Biochemist: What is the target, and where does the binder sit?

Structural biologist: It is a DUF2023 domain-containing protein from Porphyromonas. Our 64-residue minibinder sets its strands and a helix against a mostly helical site with both nonpolar and charged side chains. All structures and binding effects here are predictions, not measurements, and may be mistaken.

Biochemist: The target sequence is: MGVLSHLTYEYHKKLRSLALYTFHSSLKGEVENWLCSRHIEYILQEVTPVKYNVFFGDGPCLDVIRHIGDDKPLAEYTPEEDFMLGIMLGYDRLEQCRRYQKRVDLSREIETH

The starting binder is: SLSDVLFVAEFEDSDGNTYELEVRRNSDGTYSVRVTDEDGKEYESSDLSEMVRLFAEILSKAFN

Predicted structure:
Amino acid sequence: MGVLSHLTYEYHKKLRSLALYTFHSSLKGEVENWLCSRHIEYILQEVTPVKYNVFFGDGPCLDVIRHIGDDKPLAEYTPEEDFMLGIMLGYDRLEQCRRYQKRVDLSREIETH
Amino acid sequence: SLSDVLFVAEFEDSDGNTYELEVRRNSDGTYSVRVTDEDGKEYESSDLSEMVRLFAEILSKAFN
């Protein structure tokens, strides 16, 4: 819960508009209660039976998440969707460009026929 | 208005050029994505993936 507390602090201080927190499924009830009690909007995503992601933050940012990936796990995101997520999460933009190019290059190398 | 804009990313390169990606939701429920390159030229489409690809490619050229 320390990571969730820190991300929530950053969100309340407007240092971020969207957060992603990954946690063990045993914490699902606690995480939802934490966010609901603070009136923070969120989207839960089951990654595996024992692992969840939660996106939380500003409604507009969550709407973009719903638009690009509300029906699939992060592992199925295209290079473009992954890039968009990275910049929305406030990650280093130059590093996200390098990550994007690497993923595009790998996709071309894997495609045969 | 602010209710139309969902997300904005801005970036500045070492030469002081600025780049922008803006995602909006239109009144009819469709989405518009606008990308602005180093010369201030604007591109707009309703295809988020297409516009994100354009933005990422523009930025990658700026650093290569």

Call the best design so far the template, and compare each mutant with it. What does the binder mutation E57Q do?

Structural biologist: E57, on the binder's helix, has no lasting contact with the target. The mutation is expected to hurt. The mutant cannot be placed reliably, and the contacts don't explain why.

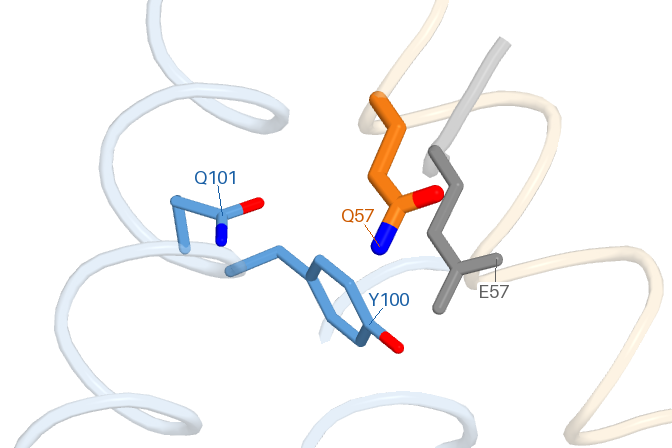
E57Q near target Y100 and Q101, with the old side chain in gray, the new one in orange and target residues in blue. Throughout, dashed lines are the polar contacts of just the one model drawn; the text goes by what most predictions agree on, which may be fewer bonds.

Biochemist: What about V5R?

Structural biologist: V5, on the first strand, only grazes target P60. With arginine the modelled interaction gets weaker. No dependable binding arrangement emerges, so the cause is unclear.

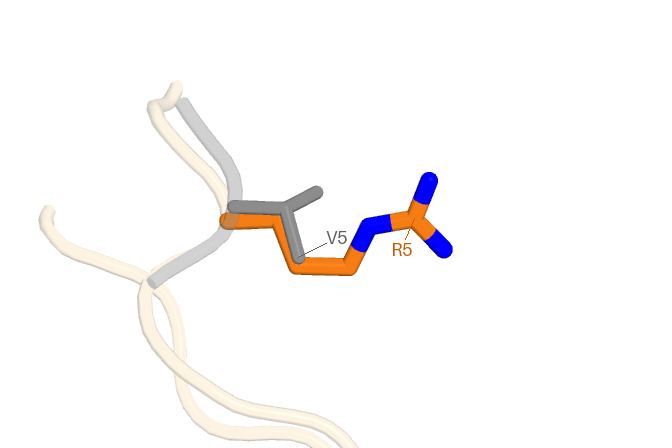
V5R, with no target residue near enough to draw.

Biochemist: And next door, L6V?

Structural biologist: L6 rests against target P60 and V64. Valine is expected to hurt, and leaves the binder's placement uncertain. Its shorter side chain, branched close to the backbone, may fit this patch poorly.

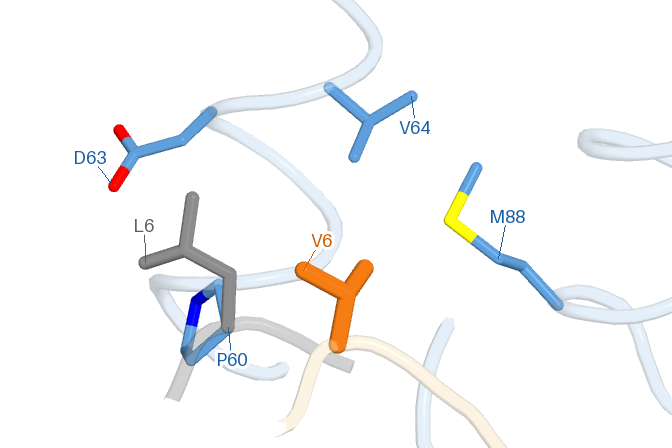
L6V with target P60, D63, V64 and M88.

Biochemist: How does F55W fare?

Structural biologist: F55, on the helix, lies against target F83. The modelled interaction weakens, with no clear docking position. Perhaps the larger ring lacks room.

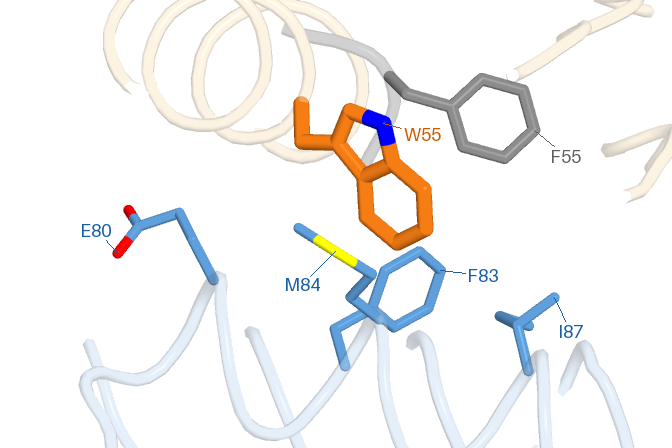
F55W with target E80, F83, M84 and I87.

Biochemist: What happens with L21F?

Structural biologist: L21, on the second strand, contacts target M84. This mutation is expected to hurt. The complex is too uncertain to read, though a rigid ring might crowd a space that suits leucine.

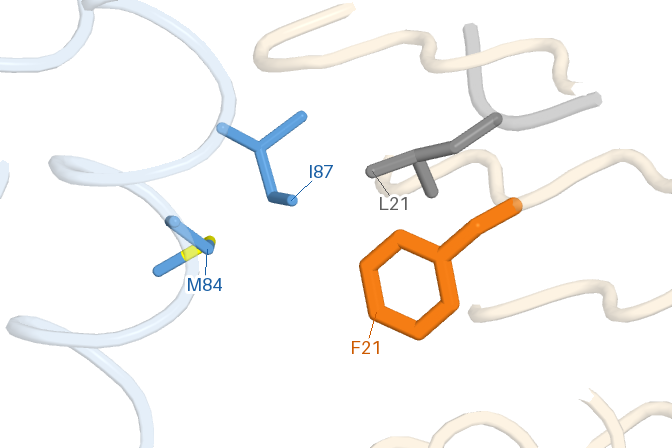
L21F beside target M84 and I87.

Biochemist: And F55Y together with L59N?

Structural biologist: On the helix, F55 meets target F83 and L59 meets target C97. The pair weakens the modelled interaction and gives no trustworthy placement. Burying polar groups could be costly, but I can't separate the two effects.

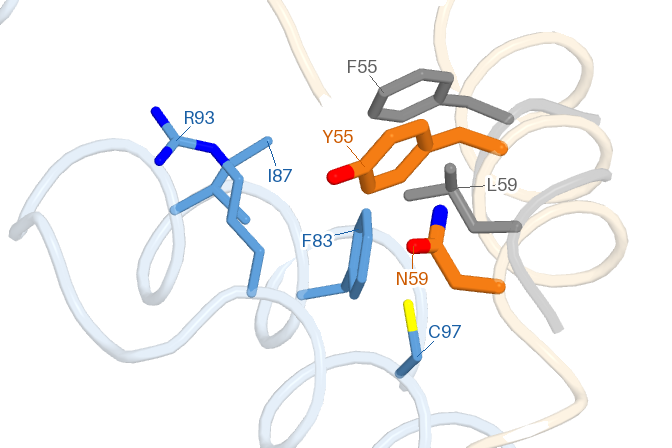
F55Y and L59N, laid onto the template's pose, with target F83, I87, R93 and C97.

Biochemist: What does L48W do?

Structural biologist: L48, on the helix, touches target I68. The modelled interaction gets much stronger, and this mutant becomes the template. W48 spans target V64, H67, I68 and M84, so its broad ring probably covers surface that leucine cannot. Elsewhere, binder V23 gains target M84 and binder F63 gains target R93, while binder V52 loses target M84.

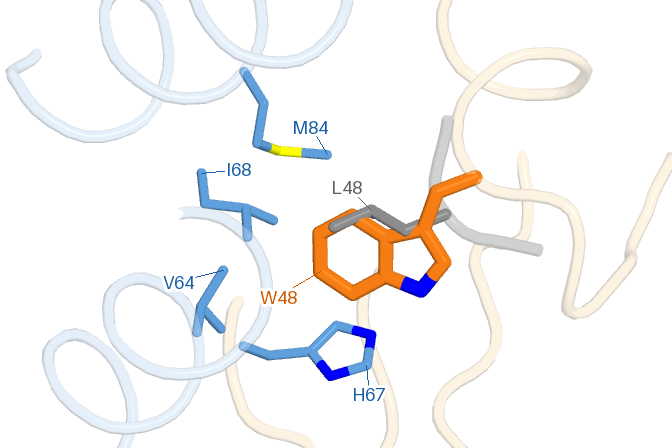
L48W with target V64, H67, I68 and M84.

Biochemist: On that template, what about S60G?

Structural biologist: S60, on the helix, just brushes target C97. Glycine is expected to hurt. It makes no persistent contact, and binder F63 loses target R93. Glycine's flexibility may loosen the helix.

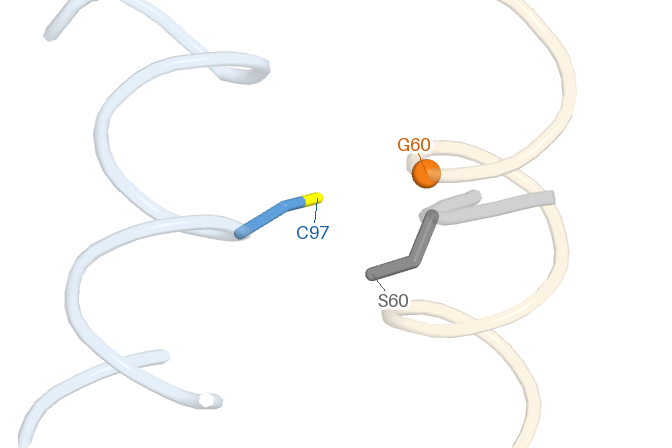
S60G beside target C97.

Biochemist: How about V23I with A56V?

Structural biologist: V23, on the second strand, contacts target V64 and M84, while A56, on the helix, contacts target F83 and Y100. Together the mutations are expected to help greatly, and both enter the template. Each keeps its partners, with I23 adding target M88 and V56 adding target C97. Binder F7 also gains target C61, binder V33 gains target M84, and binder S49 hydrogen-bonds to target E80. Binder W48 loses target V64, and binder R53 loses its salt bridge to target E80. Slightly larger nonpolar side chains plausibly fill gaps, though neither mutation can be credited alone.

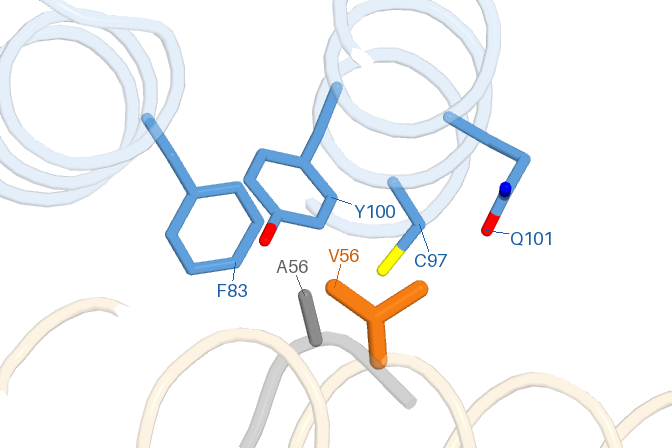
A56V with target F83, C97, Y100 and Q101.

Biochemist: What does F7S do?

Structural biologist: F7, on the first strand, nestles against target C61, I87 and M88. The modelled interaction becomes far weaker. Serine only skims target M88, probably leaving a hydrophobic patch unfilled. Binder I23, V56 and L59 also lose packing, although binder F11 and W48 gain some.

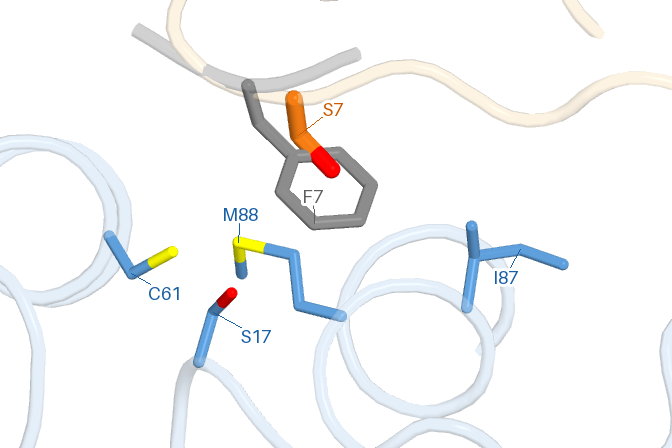
F7S with target S17, C61, I87 and M88.

Biochemist: And W48N?

Structural biologist: In this template, W48 lies against target H67 and M84. Asparagine is expected to hurt badly. It hardly reaches target E80, binder L21 loses target M84, and binder S49 loses its hydrogen bond. A small polar group seems unable to replace the ring's surface.

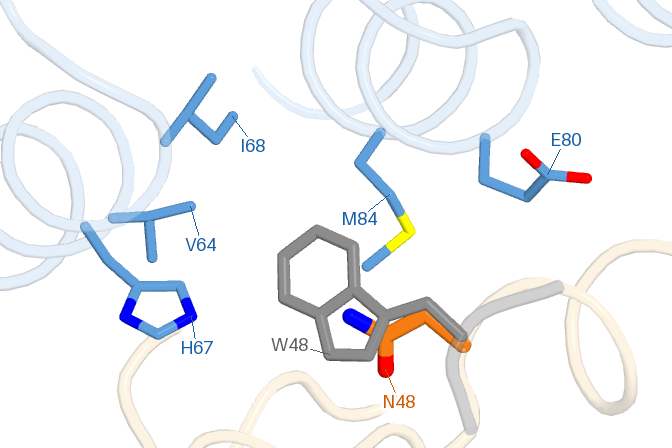
W48N with target V64, H67, I68, E80 and M84.

Biochemist: What about L6I?

Structural biologist: L6 still contacts target P60 and V64. Isoleucine makes the modelled interaction much weaker. It keeps only target P60, and although binder Y31 picks up target V64, binder V33, W48 and S49 lose contacts. As with valine, branching next to the backbone may be the problem, since isoleucine matches leucine in size.

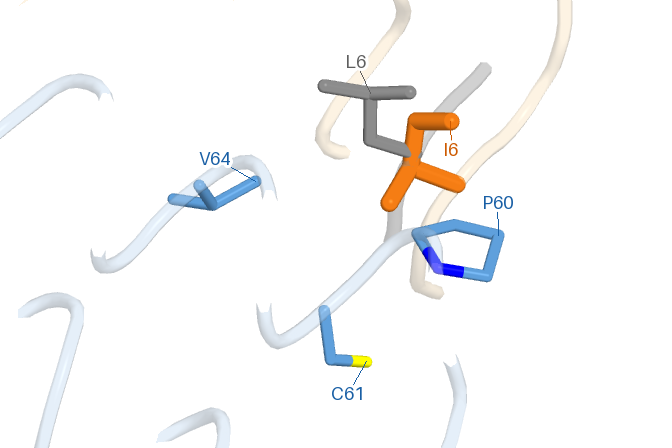
L6I with target P60, C61 and V64.

Biochemist: How do F7L and F11K fare together?

Structural biologist: F7 touches target C61, I87 and M88, and F11, on the same strand, leans on target R93. The pair is expected to hurt a great deal. L7 retains only target M88, and K11 scarcely meets target R93. Binder I23 and S49 lose contacts too, while W48 regains target V64. Leucine may underfill the patch and lysine may repel the arginine, but their shares are unknown.

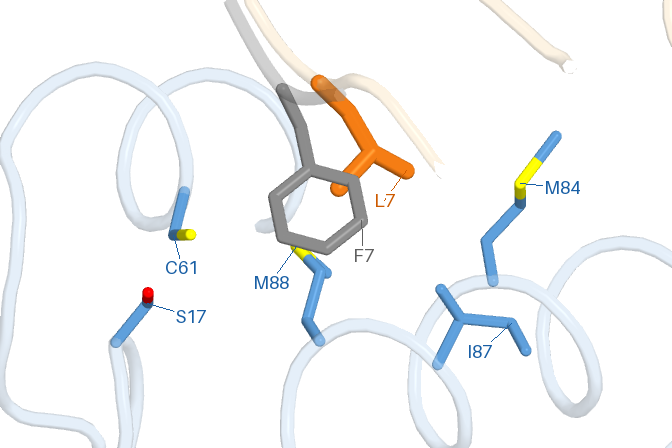
F7L with target S17, C61, M84, I87 and M88.

Biochemist: And L6K?

Structural biologist: L6 has target P60 and V64 as its partners. The modelled interaction is about unchanged, so the template keeps leucine. K6 holds both contacts and forms a salt bridge with target D63, but binder R25 loses its own bridge to that residue. One bridge apparently replaces the other, while lysine's long, unbranched chain does leucine's packing.

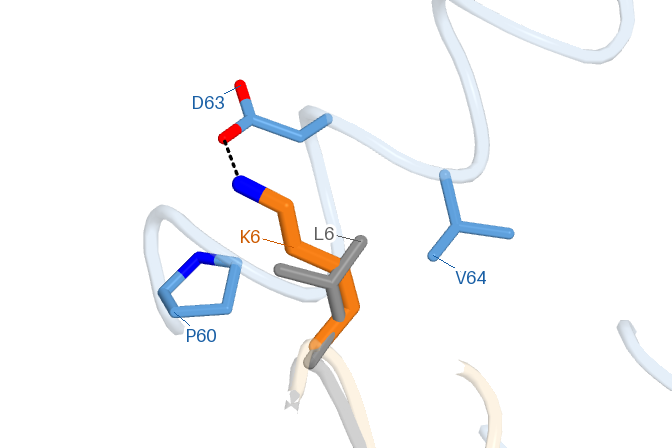
L6K with target P60, D63 and V64.

Biochemist: What about E12Y with W48Q?

Structural biologist: E12, on the first strand, grazes target R93, and W48 covers target H67 and M84. The modelled interaction weakens sharply. Y12 finds no regular partner, while Q48 hydrogen-bonds to target H67. Binder R53 regains its bridge to target E80, but binder S49 loses its hydrogen bond, and binder L21 and V33 leave target M84. Losing the ring is the likely cause, given W48N, though this pair doesn't isolate it.

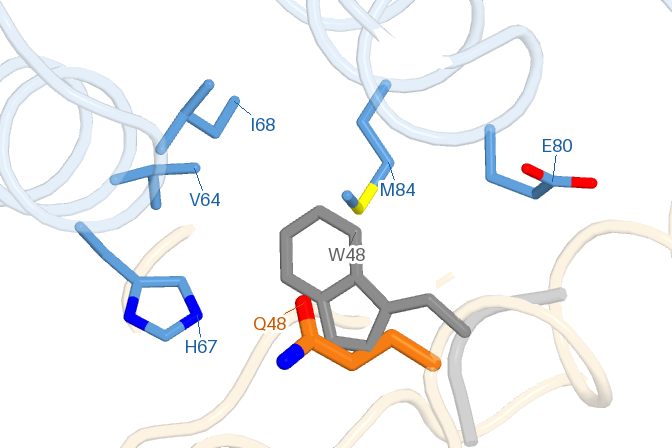
W48Q with target V64, H67, I68, E80 and M84.

Biochemist: What does F11E do?

Structural biologist: F11 rests on target R93. Glutamate is expected to help, and it joins the template. E11 still lies against that arginine and adds a salt bridge to it, although binder I23 loses target M88. The opposite charges probably account for the gain.

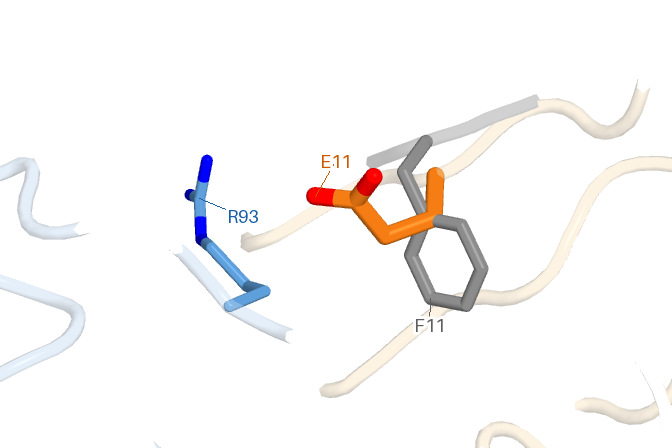
F11E beside target R93.

Biochemist: And S49K?

Structural biologist: S49, on the helix, touches target E80 and hydrogen-bonds to it. Lysine is expected to make little difference, so serine stays. K49 keeps the packing without the hydrogen bond, and no salt bridge appears. That bond may therefore contribute little.

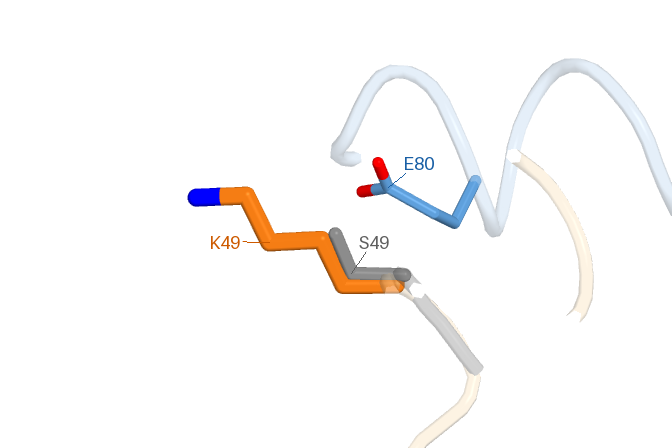
S49K beside target E80.

Biochemist: How does S60E fare?

Structural biologist: S60 has no stable target contact in this template. The modelled interaction stays about level, and the mutation isn't kept. E60 only brushes target C97 and Q101, presumably adding little while supporting the helix better than glycine.

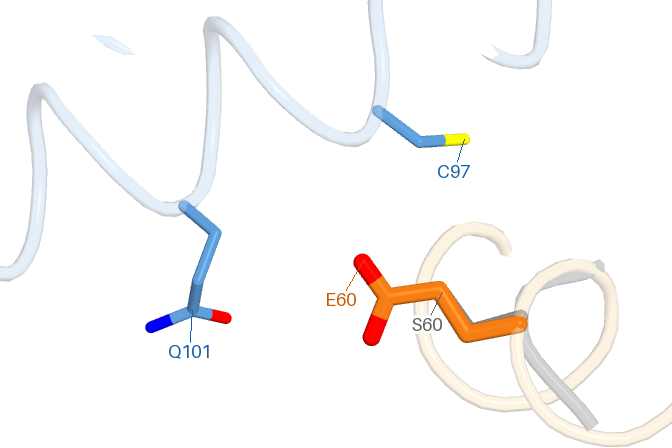
S60E with target C97 and Q101.

Biochemist: What about D4E?

Structural biologist: D4, on the first strand, makes no sustained contact with the target. The expected effect is roughly neutral, and the template stands. E4 finds no partner either, as seems reasonable for the same charge away from the interface.

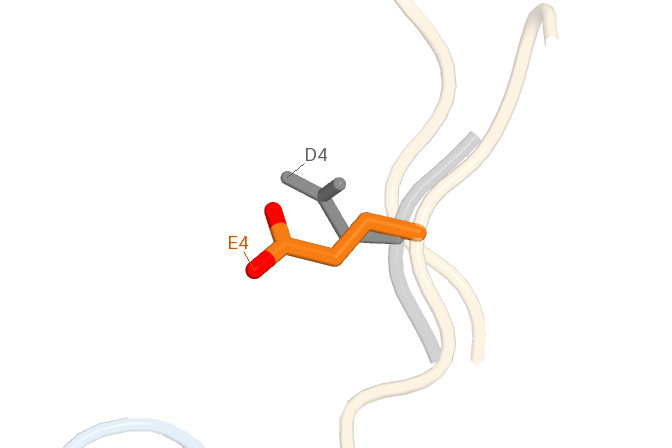
D4E, with no target residue near enough to draw.

Biochemist: Which design is best overall?

Structural biologist: The one carrying F11E, V23I, L48W and A56V. Its modelled interaction is far stronger than the starting binder's, and its interface is predicted with confidence.

Its sequence is: SLSDVLFVAEEEDSDGNTYELEIRRNSDGTYSVRVTDEDGKEYESSDWSEMVRLFVEILSKAFN

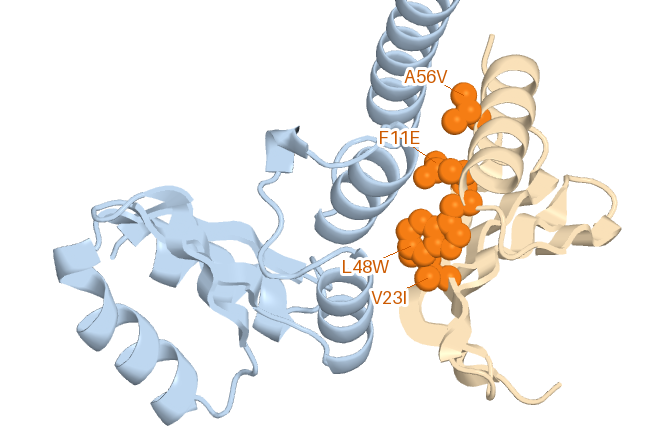
The whole final complex, with the target pale blue, the binder pale orange and side chains that differ from the start as orange spheres.

Biochemist: So what does this target want from a binder?

Structural biologist: The predictions favor a well-filled hydrophobic interface with two aromatic anchors: binder W48 against target H67, I68 and M84, and binder F7 against target S17, C61, I87 and M88. Binder L21, I23 and V33 gather around target M84, while binder V52, F55 and V56 cover target F83, and binder L59 meets target C97. I23 and V56 are favored as a pair. Binder position 6 suits a side chain that reaches both target P60 and V64, as leucine and lysine do. For charge, the predictions favor glutamate at binder position 11 opposite target R93, and the model retains a positive partner for target D63.

They disfavor small or polar replacements for the anchors, valine or isoleucine at binder position 6, and glycine at 60. In the starting binder, they also disfavor extra bulk at 21 or 55, the polar pair F55Y and L59N, and, for unclear reasons, V5R and E57Q.